# Interface edits in a minibinder against PyrR

The target is the bifunctional protein PyrR from Bacillota.

Target sequence: MKEERLLMDAAAIRRTLTRLSHEIVEKNKGADNLCLVGIKRRGEIIARRICGLLESSYGVSPDTAGIDIGMYRDDLVSGFFVPDASVNDLGFSIDNKSVILCDDVLHTGRSVRAAIEALFVLGRPASIRLLVLADRGGREMPVCADFVGKNIPTARSEFLDVALAEIEGEDSLTLRGRTL

Starting binder: SSLREEIIKQFDKVLEMIESNKPYLKIAENFRIVKFLLSLLPPEEREEVVKELKKKAEELSKKYPFNLGPEINNTESMFAHFLAERILKALSN

The two are predicted to dock like this:
């Protein structure tokens, strides 16, 4: 049987994302020149929620989009040229923008590396900063998030499950242990 | 041979474009020229030239590390690193 422990409910997630939205503005010294790019699917949801919070708190609505990283994973990339403009048409330019890259859980950093490669195919941001709801550790890449909701170091047999109302009908962050 | 010299010249141009942060697709277009020229070499000579190009790509990858963090935000270095690694992988096939 699997052990499950609720770490954050909907109210906690909302308060956490609200805090992170303020941290973005403080680090960026404002909301000008900002854009938000979320790793599909849950990272995009988080990015759009952050956008809404920035609008509510600061009256700004940065360009926001999701990015598909399936074609950029280490195990799938064998050729030099990847024609992916139609898959990742953000609808705006990231050139010289302060990009906030969003994901739900940071673990190895492999998704983040793939997302950064996908961004570089699309343009040349001035900066890339990483926002995650949870950091579970276990890094395999030299990646550190700028904005972290909750640090929850996990054992190899443990997982963090993020449920978001847009997909699952309810918000939660749950720690799941392995069973015997 | 003059073909070997031309291949190295065109590859050096690709590496210069990477270091100058030229658009990804433009770099890819120029690398395809290098791949085409390589295909014109006899297999034995091609293997020798590929070894040289791989060495240059490895040097570029080491020159420009990949790191992301609150105090590390060098997008030019990360871009160069990724392109060098993709070229290295493409030359290994």
């Amino acid at each position: 049987m699997k052990e499950e422990r609720l770490l954050m409910d909907a109210a906690a997630i909302r308060r956490t994302l609200t805090r992170l939205s303020h941290e973005i503005v403080e680090k960026n010294k404002g909301a000008d020149n900002l854009c938000l790019v979320g790793i599909k699917r849950r990272g995009e949801i988080i990015a759009r929620r952050i956008c809404g919070l920035l609008e509510s708190s600061y009256g700004v609505s940065p360009d926001t989009a999701g990015i598909d990283i399936g074609m950029y994973r280490d195990d799938l990339v064998s050729g030099f040229f990847v024609p992916d403009a139609s898959v990742n048409d953000l609808g705006f330019s990231i050139d010289n923008k302060s990009v906030i890259l969003c994901d739900d859980v940071l673990h190895t950093g492999r998704s983040v590396r793939a997302a950064i490669e996908a961004l570089f195919v699309l343009g040349r941001p001035a900066s890339i900063r990483l926002l995650v709801l949870a950091d579970r550790g276990g890094r395999e890449m030299p990646v550190c998030a700028d904005f972290v909701g909750k640090n929850i170091p996990t054992a190899r047999s443990e997982f963090l499950d993020v449920a978001l109302a847009e997909i699952e009908g309810e918000d939660s962050l749950t720690l799941r242990g392995r069973t015997l | 041979s003059s073909l070997r010299e031309e291949i190295i010249k065109q590859f050096d141009k690709v590496l210069e474009m990477i270091e100058s942060n030229k658009p990804y697709l433009k770099i890819a277009e120029n690398f395809r020229i290098v791949k085409f020229l390589l295909s014109l070499l006899p297999p034995e000579e091609r293997e020798e030239v590929v070894k040289e190009l791989k060495k240059k790509a490895e040097e570029l990858s080491k020159k420009y590390p990949f790191n992301l963090g609150p105090e590390i935000n060098n997008t030019e270095s990360m871009f160069a690193h990724f392109l060098a690694e993709r070229i290295l992988k493409a030359l290994s096939n």

All structures and effects come from comparing computer predictions, and none has been measured.

## N21V, F31L and N73D

In the starting binder, our template, N21 grazes target R124, F31 rests on target F80, and N73 meets target S127 and hydrogen-bonds to the I128 backbone. When N21V, F31L and N73D are introduced, the predicted complex is much weaker.

The new residues keep these partners, but binder I27, F66 and L68 lose contact with target F80, R113 and I128, respectively. The contacts do not single out a responsible edit.

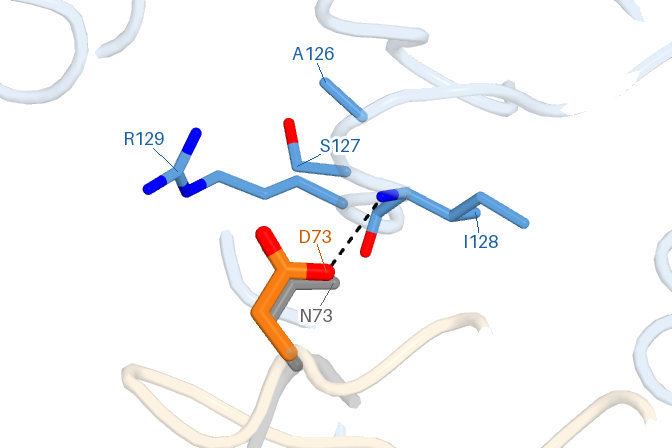
N73D beside target S127 and I128, with the old side chain gray, the new one orange and target residues blue. These views use one predicted model apiece and draw its polar contacts as dashes; the discussion ignores those that don't recur across predictions.

## F66Y, P70K and F82D

Binder F66 lies against target R113, I116, P142 and V143, P70 against target C144 and D146, and F82 against target E117 and F120. For F66Y, P70K and F82D together, the prediction is greatly weakened binding relative to the template.

No reliable complex emerges. Aspartate at binder position 82 would put a negative charge beside target E117 and remove cover from F120, although the other edits may contribute.

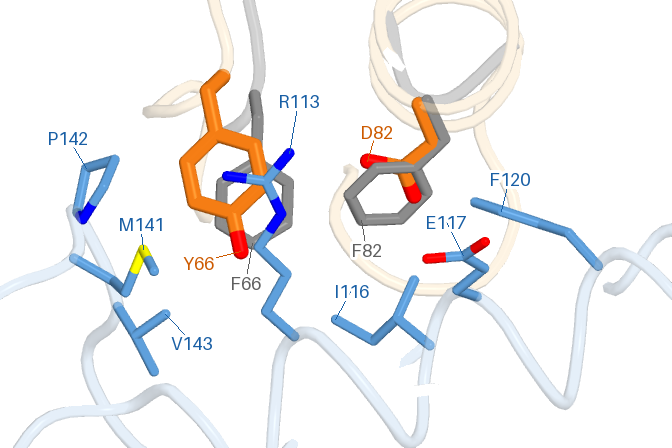
F66Y and F82D, laid onto the template's pose, near target I116, E117, F120 and P142.

## P23S and F82E

Binder P23 only brushes target R124, while F82 contacts target E117 and F120. The P23S/F82E mutant is predicted to be far less able to bind.

Its position on the target is again uncertain. An acid at binder position 82 is the shared feature, suggesting that charge suits this site poorly.

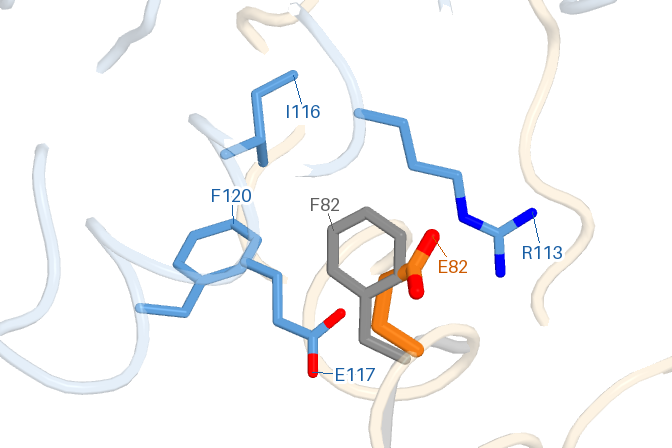
F82E, laid onto the template's pose, near target I116, E117 and F120.

## N21I and F79W

Binder N21 sits at the edge of target R124, and F79, in helix 4, spans target F120 and R124. Carrying N21I and F79W, the binder is predicted to be impaired in binding relative to the template.

W79 keeps both partners. Binder I21 lies along target R124 and forms a backbone hydrogen bond to it, while binder K22 loses its own. Binder I27 and K89 also lose contacts, so the bulkier residues may shift the fit.

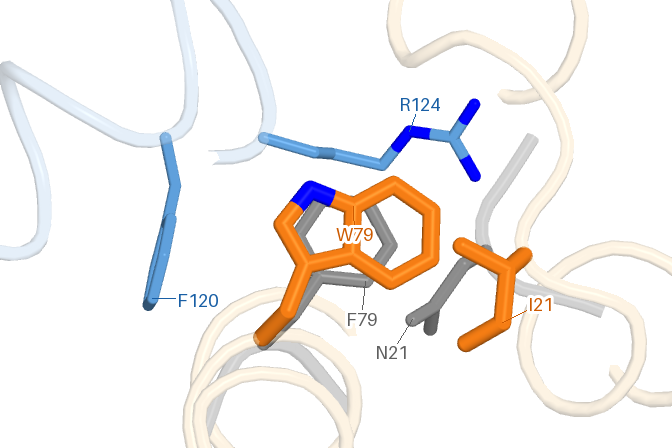
F79W and N21I beside target F120 and R124.

## A28K and L68S

Binder A28, in helix 2, touches target F80 and F81. The loop residue L68 nestles among target I116, I128 and L130, pairing its backbone with target P142 and C144. With A28K and L68S, modelled engagement with the target fades.

K28 adds a salt bridge to target D84, and binder E71 gains one to target R129. S68, however, gives up the hydrophobic cluster and the backbone pairing, which probably outweighs those gains.

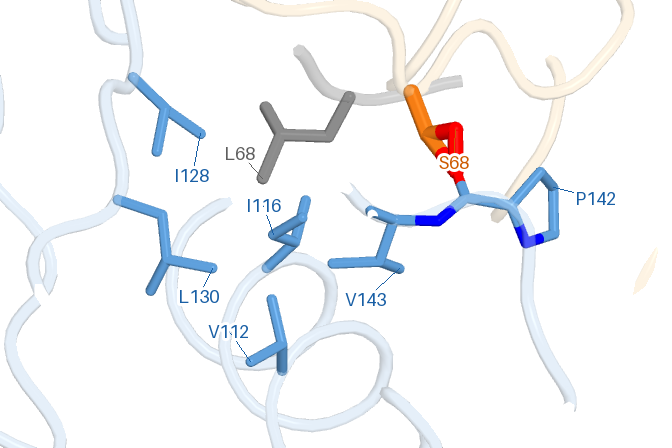
L68S among target I116, I128, L130 and P142.

## A28N, T75V and F82E

Binder A28 meets target F80 and F81, and F82 meets target E117 and F120. T75 touches target F120, S127 and I128 and hydrogen-bonds to the P125 backbone. The binder bearing A28N, T75V and F82E is expected to stick far worse than the template.

The complex cannot be placed with confidence. This recurring result makes the acid at binder position 82 the leading suspect, though it is never tested alone.

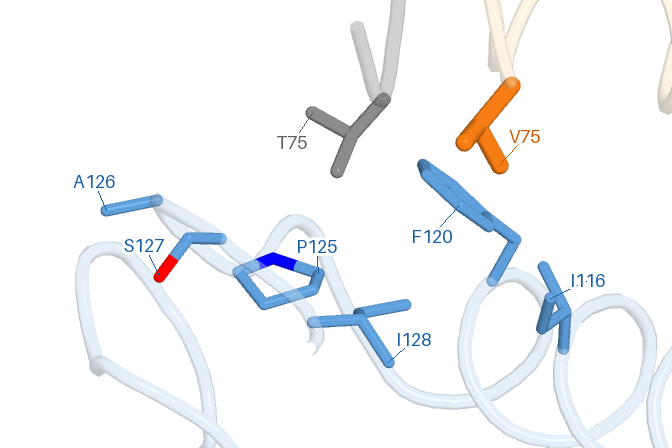
T75V near target F120, P125, S127 and I128.

## L68H and P70A

Binder L68 occupies the cluster of target I116, I128 and L130, and P70 sits on target C144 and D146. When L68H and P70A are introduced, the computed complex is weaker.

H68 keeps the backbone pairing and adds hydrogen bonds to the target backbone, but retains nonpolar contact only with I116. A70 hardly reaches the proline's partners. The polar gains seem not to repay the lost packing.

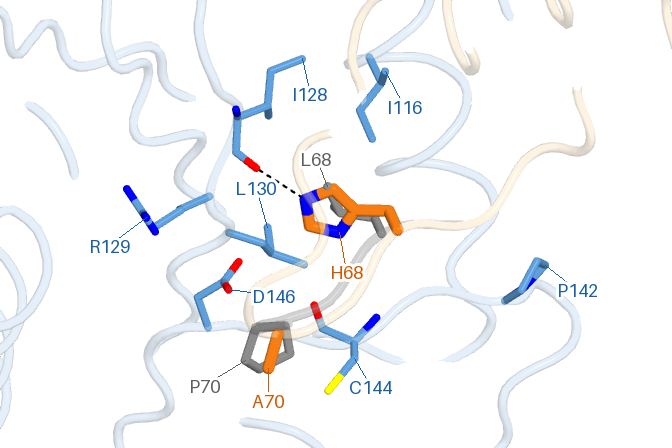
L68H and P70A near target I116, I128, L130, C144 and D146.

## K22D and L83M

Binder K22 makes a backbone hydrogen bond to target R124, and L83 leans on target F80. For K22D with L83M, predicted binding is essentially unchanged, and the template is retained.

D22 has no lasting contact. M83 meets target F81, as do binder Y24 and R86, while several helix 2 residues leave target F80. One phenylalanine of this target loop may substitute for the other.

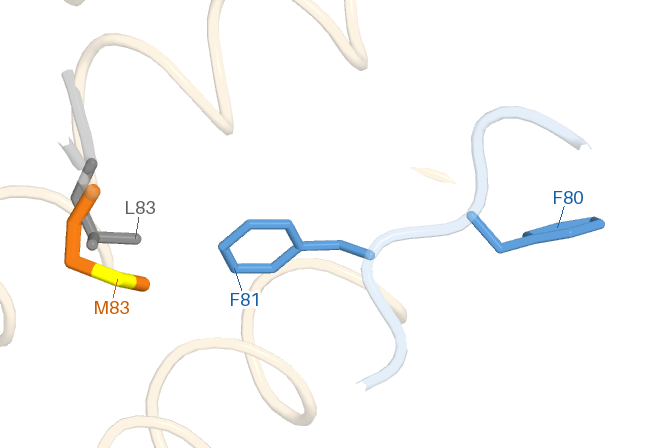
L83M beside target F80 and F81.

## L68V, N73D and A90R

Binder L68 reaches target I116, I128 and L130, N73 hydrogen-bonds to the target I128 backbone, and A90 skims target F80. The L68V/N73D/A90R mutant is predicted to be much less able to bind.

V68 keeps the backbone pairing and target I116 but misses I128 and L130, suggesting that valine is too short. D73 loses its hydrogen bond, R90 scarcely meets target G79, and helix 2 loses contacts with target F80.

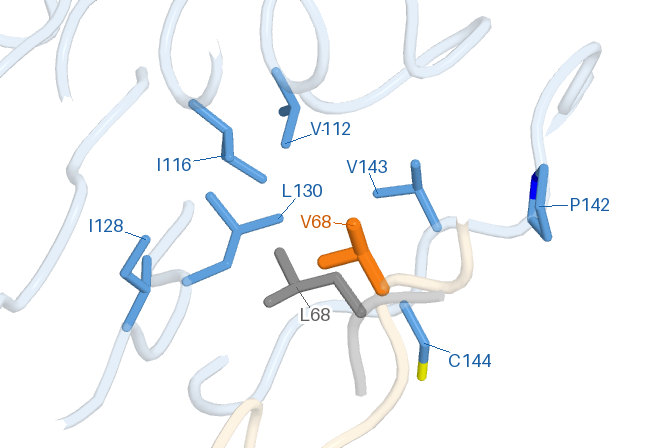
L68V among target I116, I128, L130 and V143.

## P23E, M78F and R86A

Binder P23 grazes target R124, and M78 contacts target F120. R86 lies on target F80 and hydrogen-bonds to the G79 and F80 backbone. Carrying P23E, M78F and R86A, the binder is severely impaired in predicted binding.

E23 finds no stable partner, and F78 stays on target F120. A86 touches target L76 and F80 but cannot replace arginine's hydrogen bonds, a plausible part of the loss.

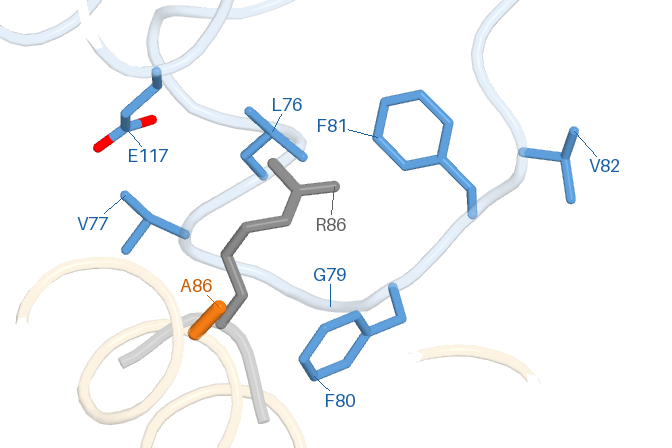
R86A near target L76, G79, F80 and E117.

## N21K, F66Y and T75V

Binder N21 brushes target R124, F66 covers target R113, I116, P142 and V143, and T75 hydrogen-bonds to the target P125 backbone. With N21K, F66Y and T75V, modelled engagement declines relative to the template.

K21 remains peripheral, and Y66 keeps only target P142. V75 preserves the packing but lacks the bonding hydroxyl, while binder L68 loses target I128 and L130. Poorer seating of the binder's loop is a likely cause.

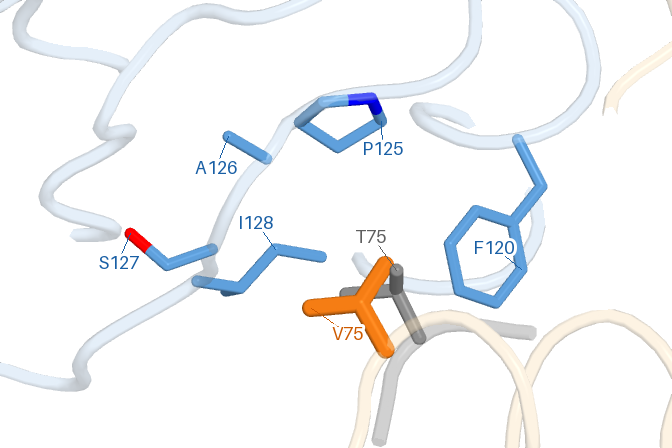
T75V beside target F120, P125, S127 and I128.

## L25M and F82I

Binder L25, in helix 2, has no consistent target contact, and F82, in helix 4, lies on target E117 and F120. The binder bearing L25M and F82I is expected to stick better than the template, and it becomes the new template.

I82 keeps both partners and adds target I116, while M25 lightly touches target P83 and V121. Binder Y24 now hydrogen-bonds to target E117, and binder R86 forms a salt bridge with it, although binder T75 loses its hydrogen bond. The smaller, still nonpolar isoleucine may improve access to the target glutamate, but neither edit is isolated.

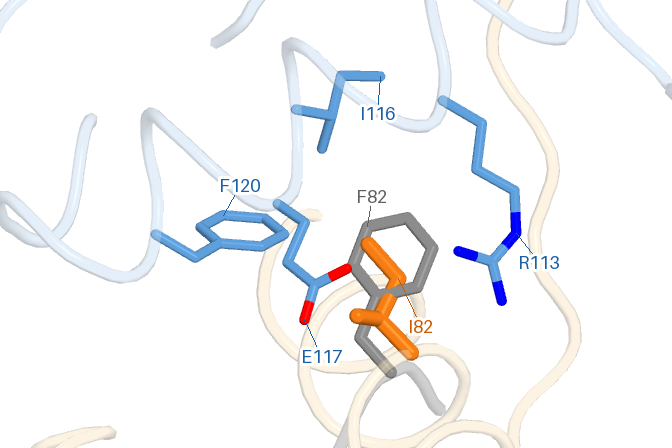
F82I beside target I116, E117 and F120.

## K22F, L83F and R86Y

In this template, binder K22 bonds through its backbone to target R124, and L83 lacks a steady partner. R86 touches target V77, hydrogen-bonds to the Y72 backbone and pairs with E117. When K22F, L83F and R86Y are introduced, the predicted complex is about as tight, so the template stays.

F22 keeps the backbone bond, and both F83 and Y86 meet target F80. Y86 hydrogen-bonds to target E117 while binder Y24 lets go of it, and binder E85 pairs with target R113. Gains and losses appear to balance.

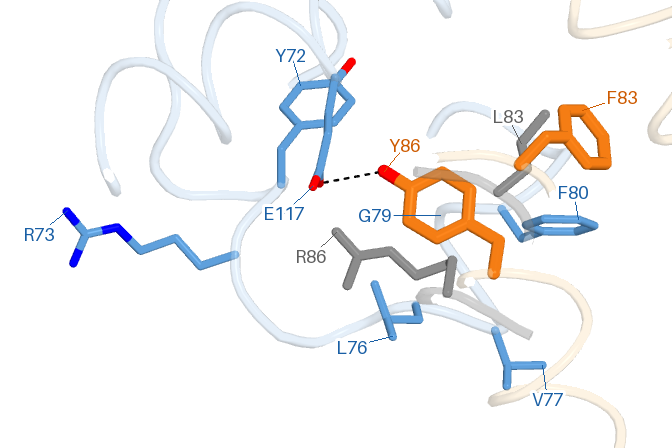
R86Y and L83F near target Y72, V77, F80 and E117.

## N67W, F79W and R86A

Binder N67 touches target P142, F79 spans target F120 and R124, and R86 links target Y72, V77 and E117. For N67W, F79W and R86A together, the prediction is sharply weakened binding.

Both tryptophans keep the old partners, but A86 contacts only target F80. Binder Y24 also leaves target E117, and losing both bonds to this glutamate probably contributes.

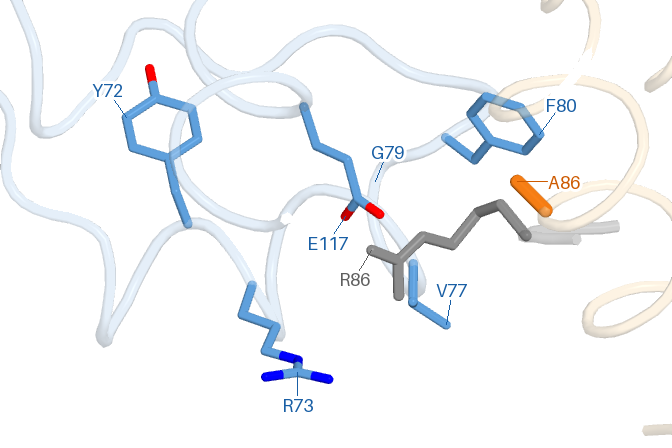
R86A near target Y72, V77, F80 and E117.

## G69R, R86H and A90I

Binder G69 skims target C144 and D146, R86 forms its salt bridge with target E117, and A90 skims target G79 and F80. The G69R/R86H/A90I mutant is predicted to be less able to bind.

R69 remains marginal, while I90 settles against target G79 and F80. H86 meets target Y72, F80 and F81 and hydrogen-bonds to E117. The added packing may not offset losing the salt bridge and binder Y24's bond to target E117.

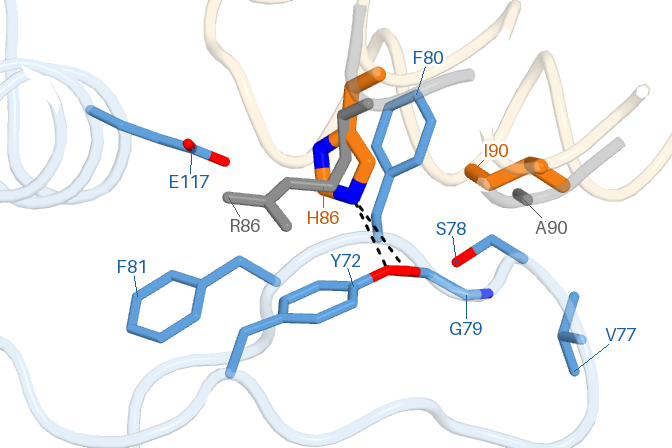
R86H and A90I near target Y72, G79, F80, F81 and E117.

## P70G, M78E and I87E

Binder P70 rests on target C144 and D146, M78 rests on target F120, and I87 has no stable contact. Carrying P70G, M78E and I87E, the binder is expected to be badly impaired in binding.

No dependable complex is found. Glycine could loosen the binder's loop, and E78 would put a charge against target F120, but the effects cannot be separated.

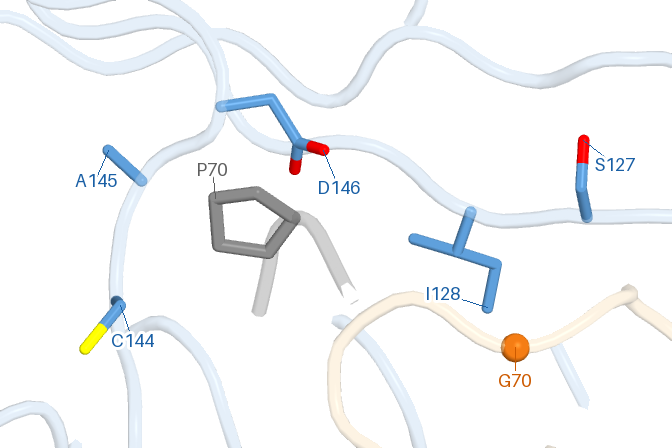
P70G, laid onto the template's pose, near target C144 and D146.

## R32K, N74D and H81N

Binder R32 touches target V82, whereas binder N74 and H81 have no regular partners. With R32K, N74D and H81N, modelled engagement intensifies, and this mutant becomes the template.

Binder N81 gains a hydrogen bond to target R113. Binder K32 and D74 make no steady contact, and binder F66 loses target M141 and P142. The new bond is a plausible explanation, though no mutant tests it alone.

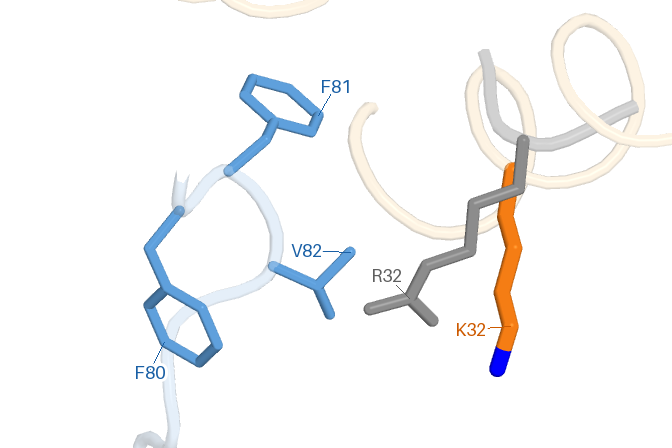
R32K near target F80, F81 and V82.

## L60I, N67A and N93Q

Binder L60, in helix 3, has no lasting target contact, N67 touches target P142, and the terminal N93 grazes target G79. The binder bearing L60I, N67A and N93Q is predicted to stick about as well as the template, which is kept.

I60 stays out of contact, A67 still meets target P142, and Q93 brushes target S78 and G79. These side chains seem to matter little at the interface.

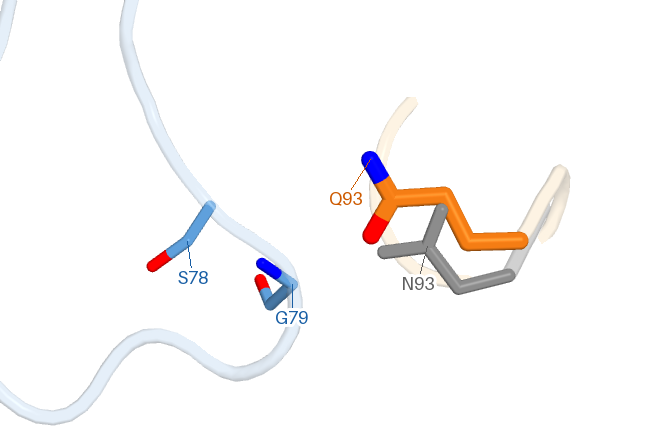
N93Q near target S78 and G79.

## The final binder and what the target favors

The best design carries L25M, R32K, N74D, H81N and F82I. It is predicted to bind far better than the starting binder, with a confidently modelled interface.

Final binder: SSLREEIIKQFDKVLEMIESNKPYMKIAENFKIVKFLLSLLPPEEREEVVKELKKKAEELSKKYPFNLGPEINDTESMFANILAERILKALSN

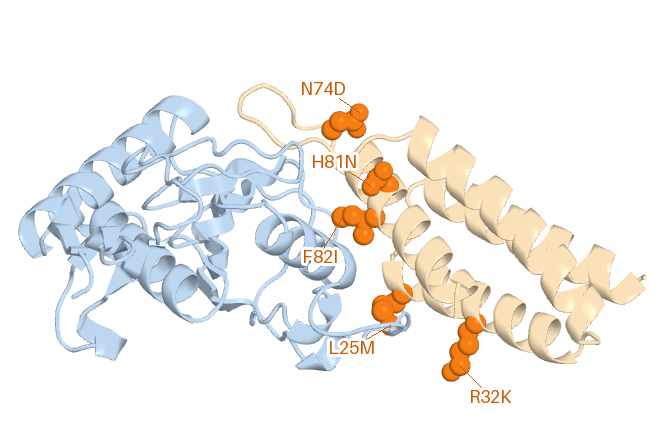
The whole final complex, with the target pale blue, the binder pale orange and side chains that differ from the start as orange spheres.

The predictions favor nonpolar side chains over target I116 and F120, supplied by binder F66, M78, F79 and I82. They favor leucine at binder position 68, reaching target I116, I128 and L130 while its backbone pairs with target P142 and C144. Binder P70, N73 and T75 continue the contact along the target's strands and loops. Binder A28, F31, L83 and I87 surround target F81, and M25 meets target P83 and V121.

Around this core, the favored side chains match the target's charged groups. Binder Y24 and R86 engage target E117, binder R86 and K89 pair with target D74, and binder N81 hydrogen-bonds to target R113. Tyrosine at binder position 86 is tolerated alongside K22F and L83F.

Although these edits were always tested in combination, the predictions argue against acids at binder positions 78 and 82, shorter or polar residues at 68, aspartate at 73, tryptophan at 79 and alanine at 86.